Designing a minibinder against [ribosomal protein bS18]-alanine N-acetyltransferase

The target is this acetyltransferase from Eubacteriales, possibly a single domain of it: MILIEKDNNTDLCRDIGVIEKECFSVPWTSRSIESQVLTDGSVAALIRDDRSDNRPVGYICGQSVSDECELYRIAVLPAYRKQGAADLLMTYFLDKCRESGIKNVFLEVRCDNEPAKRLYEKHGFCEVGRRRNYYTEPICDALIYKAEL

The starting design is a helical minibinder of 75 residues: MIEFNEEFVEELGSEKGRKRFLRDVHKILLQHPKHREELLREIEEAKEKYGLKADNPAIRAVFEAAEELTKEFLQ

Computed backbone of the complex, before any changes:
């Protein structure tokens, strides 16, 4: 697998779109993806399978302001899960944050998303807040996680 | 969502506060699409209450930018 930094916004947006359509029932639109990639403070990365014509297989993105960053999404194609891709994406993302002087990274996660919670806790995130019944379908609390870098 | 009060508006006096406001708007637009119309109404109300009367033109401009960004996501 090859991890590619943001340096070609058109290819990055297209490839995030492919991953979004396969990973989410309500994927981000092309406009939303472009907005995220082009915004000030954007942090994004792709992971690819070099054994399958560099097929995009996962991505991570967030947005920083000052010394804080918010992780918005991390996704890996179903066929590539449990092979360490999410750990590689998370490690890369946090390292880029450290290099940029980020001190705190935040995220929101469904309280019933046990695999995501385990991934975040493995990478130093801890629960620091909760918003009751924040998600619907099904109704679930949102947990607020924080990692100090 | 965002609490539009006097303390919040005081933070908009700095470039850091204005950037954080736009990021928070952007986050809601990306992650919570069903709240976009409510967010627009809240921004419009806050702009009228605080933004149009602000002595600092950067505060008015950031409310206008937030409103514009939100409208783009509603198209």
């Amino acid at each position: 697998m090859i991890l590619i930094e943001k340096d070609n916004n058109t290819d990055l947006c297209r490839d995030i779109g492919v991953i979004e359509k396969e990973c989410f029932s309500v994927p981000w639109t092309s406009r939303s993806i472009e907005s995220q990639v082009l915004t000030d403070g954007s942090v994004a990365a792709l992971i690819r399978d070099d054994r399958s014509d560099n097929r995009p297989v996962g991505y991570i993105c967030g947005q920083s302001v000052s010394d804080e960053c918010e992780l918005y999404r991390i996704a890996v194609l179903p066929a590539y899960r449990k092979q360490g891709a999410a750990d590689l994406l998370m490690t890369y993302f946090l390292d880029k944050c450290r290099e940029s002087g980020i001190k705190n990274v935040f995220l929101e996660v469904r309280c019933d998303n046990e695999p995501a919670k385990r991934l975040y806790e493995k990478h130093g995130f801890c629960e620091v807040g909760r918003r009751r019944n924040y998600y619907t379908e099904p109704i679930c609390d949102a947990l607020i996680y924080k990692a100090e870098l | 969502m965002i609490e539009f009060n006097e303390e919040f508006v005081e933070e908009l006096g700095s470039e850091k506060g204005r950037k954080r406001f736009l990021r928070d708007v952007h986050k809601i637009l990306l992650q919570h699409p069903k709240h976009r119309e409510e967010l627009l109404r809240e921004i419009e109300e806050a702009k009228e209450k605080y933004g149009l009367k602000a002595d600092n033109p950067a505060i008015r401009a950031v409310f206008e930018a937030a409103e514009e960004l939100t409208k783009e996501f509603l198209q």

The site spans a strand surface on the target (Gln63, Val65, Glu68, Glu70, Tyr72, Glu108), a helix carrying Ser32, Ser35 and Gln36, and the loop aromatics Trp28 and Tyr134. The binder meets it mainly with helix 2, helped by the following loop and the end of helix 4. All structures and binding effects here are computed predictions rather than measurements. Substitutions are always in the binder, and each design is built on and compared with the best one so far, which I call the template.

1. With Lys27→Leu, the modelled interface deteriorates. Lys27, on helix 2, lies against target Glu70 and Tyr72 and forms salt bridges with target Glu70 and Glu108. Leucine keeps the packing but cannot pair with either acid, and binder His32 also loses its hydrogen bond to target Tyr134. These polar losses may together explain the result, though they do not show that position 27 must be charged. The starting design remains the template.

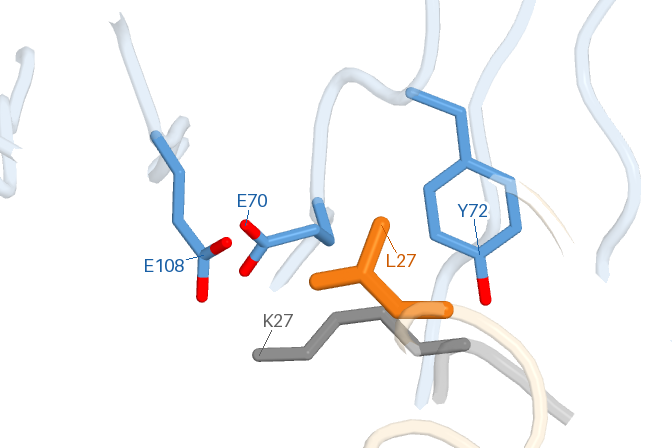
Lys27→Leu, with the old side chain in gray, the new one in orange, and target Glu70, Tyr72 and Glu108 in blue. Dashes in these pictures mark polar contacts in a single prediction; the text follows the consensus of the predictions, so the two can differ.

2. His26→Asn improves the modelled interface. On helix 2, histidine hydrogen-bonds to target Ser35 and Gln63, whereas the smaller amide bonds to Gln36 and Gln63. Other contacts adjust too: binder Arg23 and His35 gain hydrogen bonds to the backbones of target Glu68 and Tyr134, respectively, while a few contacts elsewhere drop out. The benefit may come from this overall reseating as much as from asparagine itself. This design becomes the template.

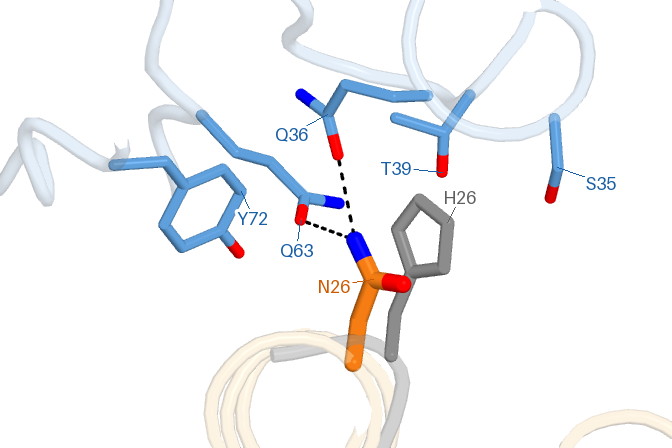
His26→Asn among target Ser35, Gln36, Thr39, Gln63 and Tyr72.

3. Arg23→Lys/Lys27→Val/Phe73→Gln makes the modelled interface deteriorate sharply. In the template, Arg23 and Lys27 form salt bridges with target Glu68 and Glu108, respectively, and Phe73 on helix 4 rests against target Ser32. The new design cannot be placed reliably on the target, so there are no new contacts to compare, and the blame cannot be divided among the substitutions.

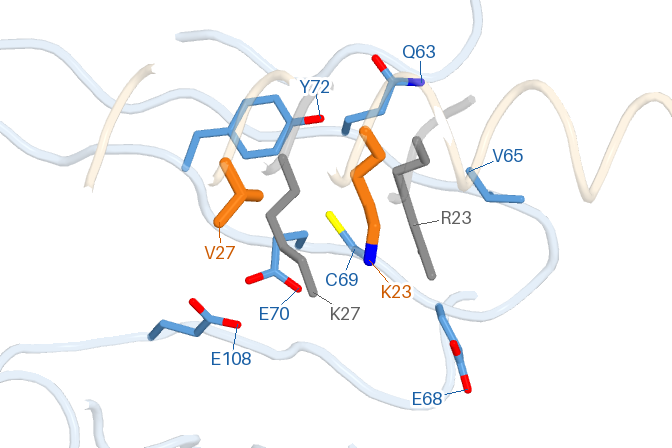
Arg23→Lys/Lys27→Val beside target Gln63, Val65, Glu68, Glu70, Tyr72 and Glu108.

4. After His32→Met, the modelled interface deteriorates. This histidine, in the loop after helix 2, hydrogen-bonds to target Glu108 and touches target Tyr134 and Tyr135. Methionine retains only the Tyr134 contact, and binder His35 lets go of that tyrosine. A ring that can both pack and hydrogen-bond seems to suit this spot better than a flexible nonpolar chain.

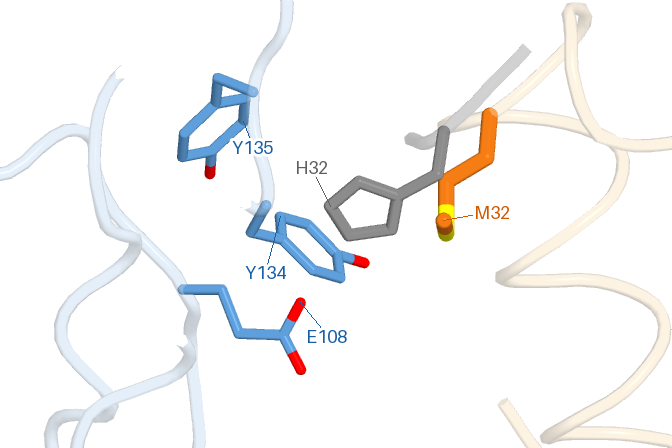
His32→Met with target Glu108, Tyr134 and Tyr135.

5. Leu30→Ser brings a large deterioration in the modelled interface. Leu30, on helix 2, nestles against target Trp28, Gln36 and Tyr72, and its backbone hydrogen-bonds to Trp28. With serine, no dependable binding arrangement emerges. A small hydroxyl side chain offers little to two aromatic rings, which suggests that the leucine is a hydrophobic anchor.

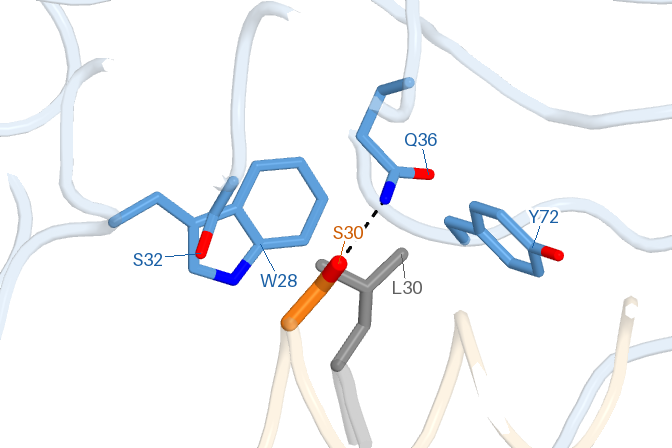
Leu30→Ser facing target Trp28, Ser32, Gln36 and Tyr72.

6. Arg23→Leu causes the modelled interface to deteriorate. From helix 2, arginine lies across target Gln63 and Val65 and holds target Glu68 through a salt bridge and a hydrogen bond to its backbone. Leucine preserves the packing and adds contacts with target Glu70 and Tyr72, but gives up Glu68. The salt bridge from binder Lys19 to target Asp40 also goes, as does the bond from binder Asn26 to target Gln63. In this template, the polar losses apparently outweigh the gains.

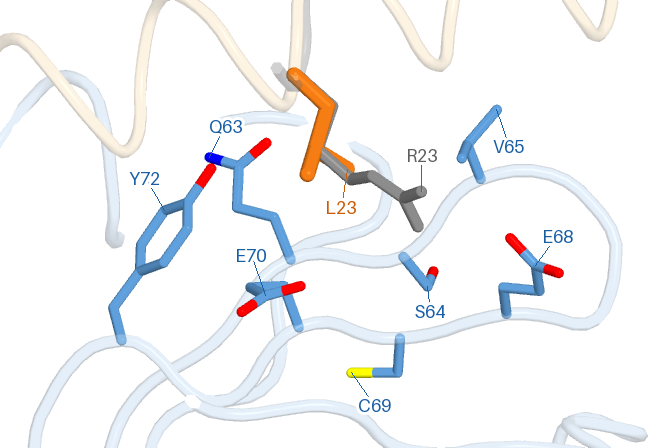
Arg23→Leu alongside target Gln63, Val65, Glu68, Glu70 and Tyr72.

7. Lys27→Ile leaves the modelled interface about level. Isoleucine touches only target Glu70, giving up the packing with target Tyr72 and Glu108 and the salt bridge to the latter. New hydrogen bonds, from the binder's Met1 backbone to target Tyr134 and from binder Asn26 to target Tyr72, may compensate. The charge at position 27 therefore looks dispensable in this setting, but the template keeps lysine.

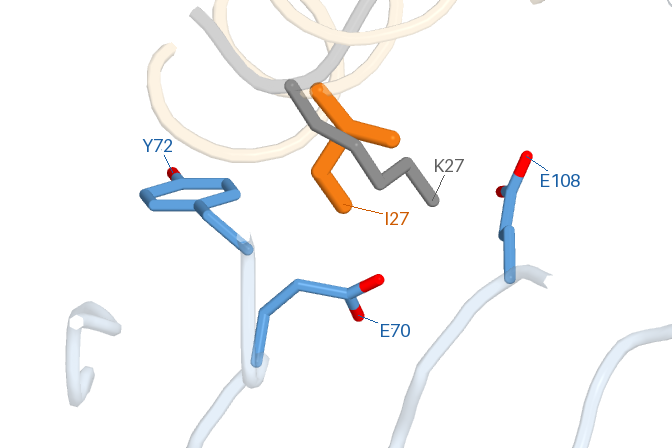
Lys27→Ile next to target Glu70, Tyr72 and Glu108.

8. With Asn26→Arg, the modelled interface neither improves nor deteriorates appreciably. The longer side chain exchanges hydrogen bonds to target Gln36 and Gln63 for ones to Ser35 and Thr39, and leans on target Tyr72. With so many polar partners in reach, one network can probably stand in for another. Asn26 stays.

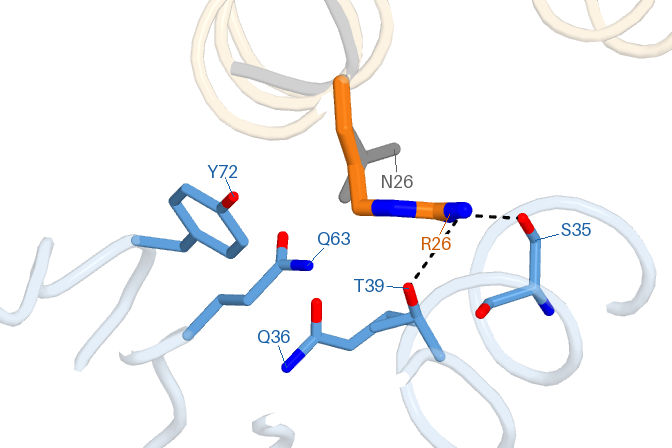
Asn26→Arg with target Ser35, Gln36, Thr39, Gln63 and Tyr72.

9. Leu30→Ile makes the modelled interface deteriorate. Isoleucine maintains the contacts with target Trp28 and Gln36 but misses target Tyr72, and binder Lys19, Arg23 and Lys27 each lose an interaction. Since the two side chains are equal in size and similarly hydrophobic, shape is the likely cause: isoleucine branches closer to the backbone.

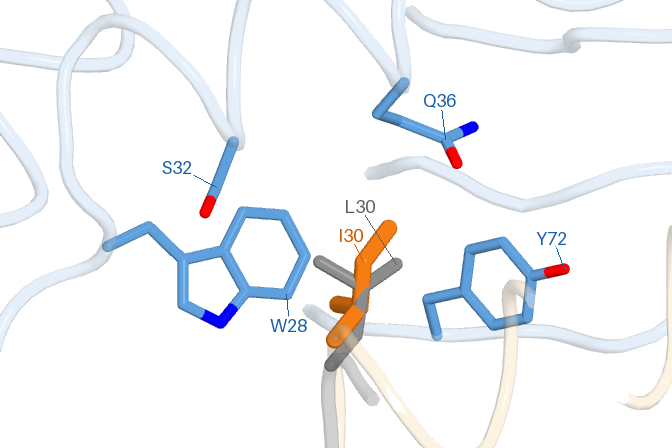
Leu30→Ile amid target Trp28, Ser32, Gln36 and Tyr72.

10. With Lys19→Tyr, the modelled interface deteriorates severely. At this helix 2 position both residues touch target Val65, but only lysine can form the salt bridge with target Asp40. Binder Arg23, Asn26 and His35 also each lose a hydrogen bond, and a new salt bridge from binder Lys16 to target Asp67 does not rescue the design. The bulky ring may shift the helix in addition to removing a charge pair.

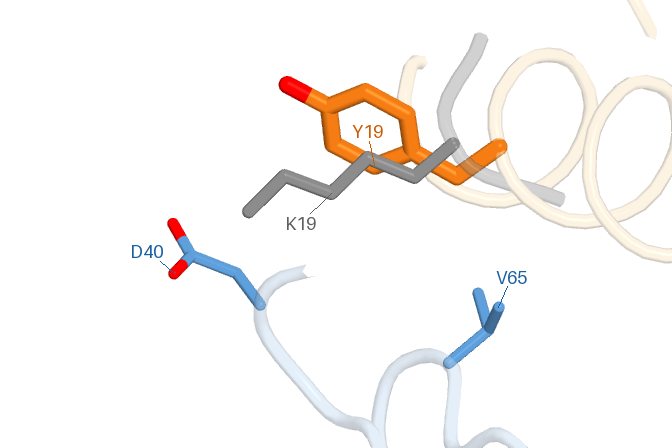
Lys19→Tyr near target Asp40 and Val65.

11. Arg23→Ser produces a steep deterioration in the modelled interface. The binder no longer has a trustworthy position on the target. Serine is presumably too short either to reach target Glu68 or to cover target Gln63 and Val65. Leucine kept that cover and cost less in design 6, so packing seems to be a substantial part of what arginine provides.

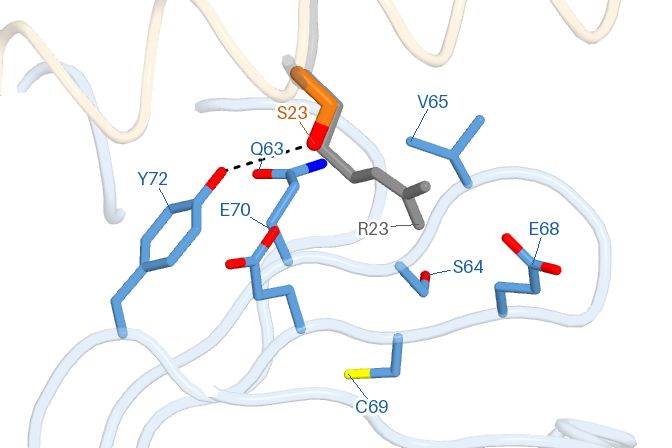
Arg23→Ser opposite target Gln63, Val65, Glu68, Glu70 and Tyr72.

12. Under Lys16→His/Lys34→Thr/Phe73→Ser, the modelled interface deteriorates. His16 on helix 2 only grazes target Ser66, where lysine was packed, and Ser73 loses phenylalanine's contact with target Ser32. Thr34 on helix 3 gains a hydrogen bond to target Thr136, but binder Lys19 parts from target Asp40. Thinner packing at the edges could be responsible, although no substitution is isolated here.

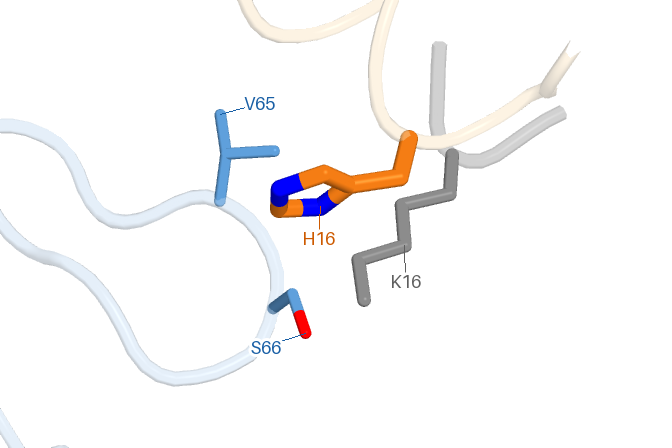
Lys16→His beside target Val65 and Ser66.

13. Gln31→Phe yields a modelled interface about as good as the template's. Glutamine, at the end of helix 2, touches target Tyr72 and hydrogen-bonds to its backbone. Phenylalanine gives up that bond and lies against both Trp28 and Tyr72 of the target, while binder Arg23 loses its hold on target Glu68. Aromatic packing appears to offset the polar losses. The template keeps Gln31.

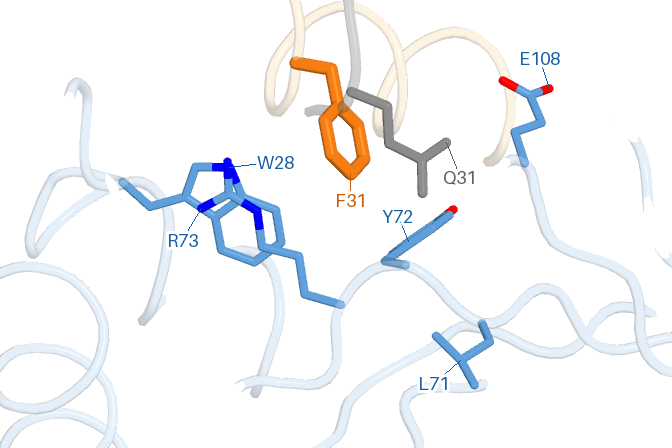
Gln31→Phe with target Trp28, Leu71, Tyr72, Arg73 and Glu108.

14. With Lys16→Arg/Leu30→Tyr/Phe73→Tyr, the modelled interface deteriorates greatly. No credible complex is predicted, so the new contacts are unknown. Given designs 5 and 9, I suspect that tyrosine fits poorly in leucine's place against target Trp28 and Tyr72, but the other two substitutions may contribute.

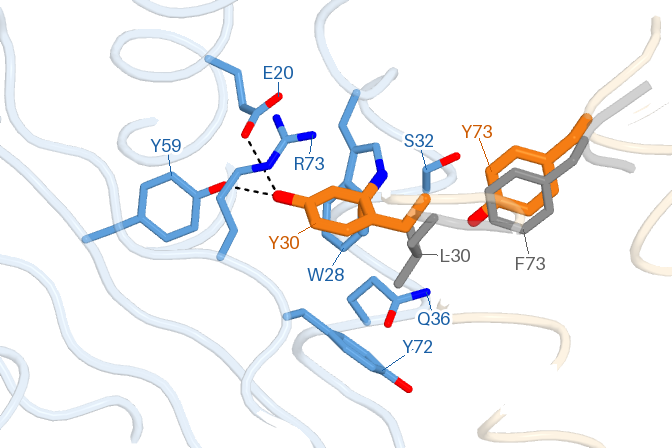
Leu30→Tyr/Phe73→Tyr among target residues including Trp28, Ser32, Gln36 and Tyr72.

15. Met1→Phe/His32→Glu/Leu69→Ile leads to a major deterioration of the modelled interface. Binder positions 1 and 69 have at most glancing contact before or after. Glu32 hydrogen-bonds to target Tyr134 but lacks histidine's contacts with target Glu108 and Tyr135, and binder His35 detaches from Tyr134. Repulsion between the new carboxylate and target Glu108 is plausible, though this combination cannot establish it.

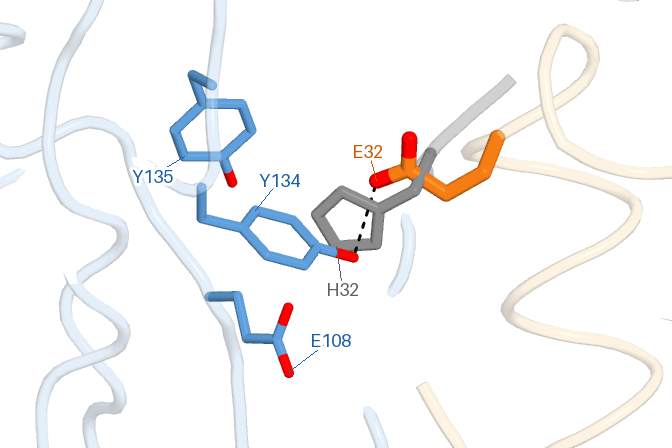
His32→Glu near target Glu108, Tyr134 and Tyr135.

16. After His35→Arg, the modelled interface improves. At this helix 3 position, both residues rest on target Tyr134 and hydrogen-bond to its backbone. The only addition is a hydrogen bond from the binder's Met1 backbone to the same tyrosine, so the contacts do little to explain the gain. This design, carrying Asn26 and Arg35, becomes the template.

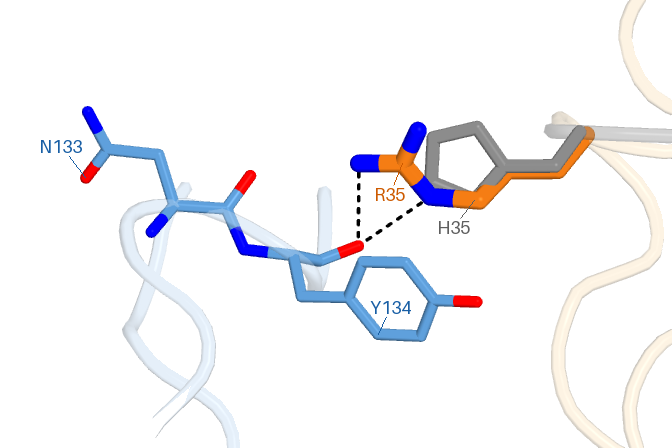
His35→Arg beside target Asn133 and Tyr134.

17. Arg23→Leu/Asn26→His/Gln31→Phe improves the modelled interface. Leu23 covers target Gln63 and Val65 without arginine's link to Glu68. His26 trades asparagine's hydrogen bonds for one to target Ser35 and sits against Ser35 and Gln36. Phe31 loses glutamine's hydrogen bond but spreads over target Trp28, Tyr72 and Arg73. Elsewhere, binder Lys27 regains its salt bridge with target Glu70, while binder His32 loses its bond to target Glu108. Earlier, Leu23 alone was unfavorable, Phe31 was neutral and histidine ranked below asparagine, so the substitutions probably depend on one another or on Arg35. All three are carried forward.

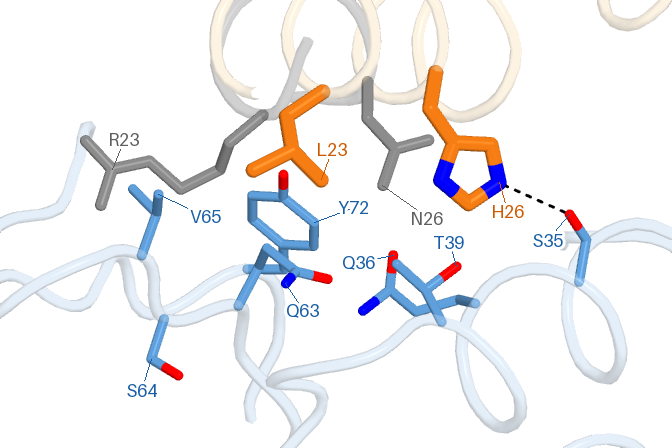
Arg23→Leu/Asn26→His with target Ser35, Gln36, Thr39, Gln63, Val65 and Tyr72.

Design 17 is the best overall: MIEFNEEFVEELGSEKGRKRFLLDVHKILLFHPKRREELLREIEEAKEKYGLKADNPAIRAVFEAAEELTKEFLQ

Because position 26 is histidine again, it differs from the start only by Arg23→Leu/Gln31→Phe/His35→Arg. Its modelled interface is greatly improved over the starting one and is predicted with confidence.

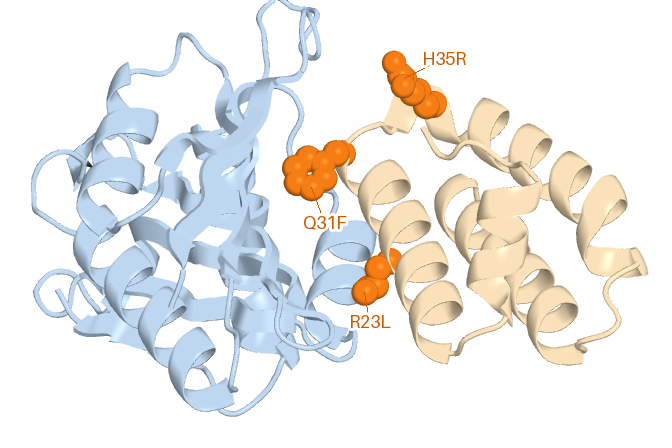
The whole final complex, with the target in pale blue, the binder in pale orange and the side chains that differ from the start as orange spheres.

For this target, the predictions favor a helix that packs closely against target Trp28 and Tyr72. Leucine is preferred at binder position 30, and phenylalanine at 31 extends that patch in the final combination. Position 23 needs enough side chain to cover target Gln63 and Val65: arginine, or leucine in the company of His26, Phe31 and Arg35. Position 26 suits a hydrogen-bonding residue, and Lys27 complements target Glu70 and Glu108, although isoleucine is tolerated in one template. On helix 4, Phe73 meets target Ser32 and the backbone of binder Glu72 bonds to target Arg31.

Around that core, the predictions favor Lys19, His32 and Arg35 in the binder, though these are not among the main final contacts. They argue against serine at 23 or 30, isoleucine at 30, leucine at 27, tyrosine at 19 and methionine at 32. Tyrosine at 30 and glutamate at 32 are also suspect, but only on the evidence of combined substitutions.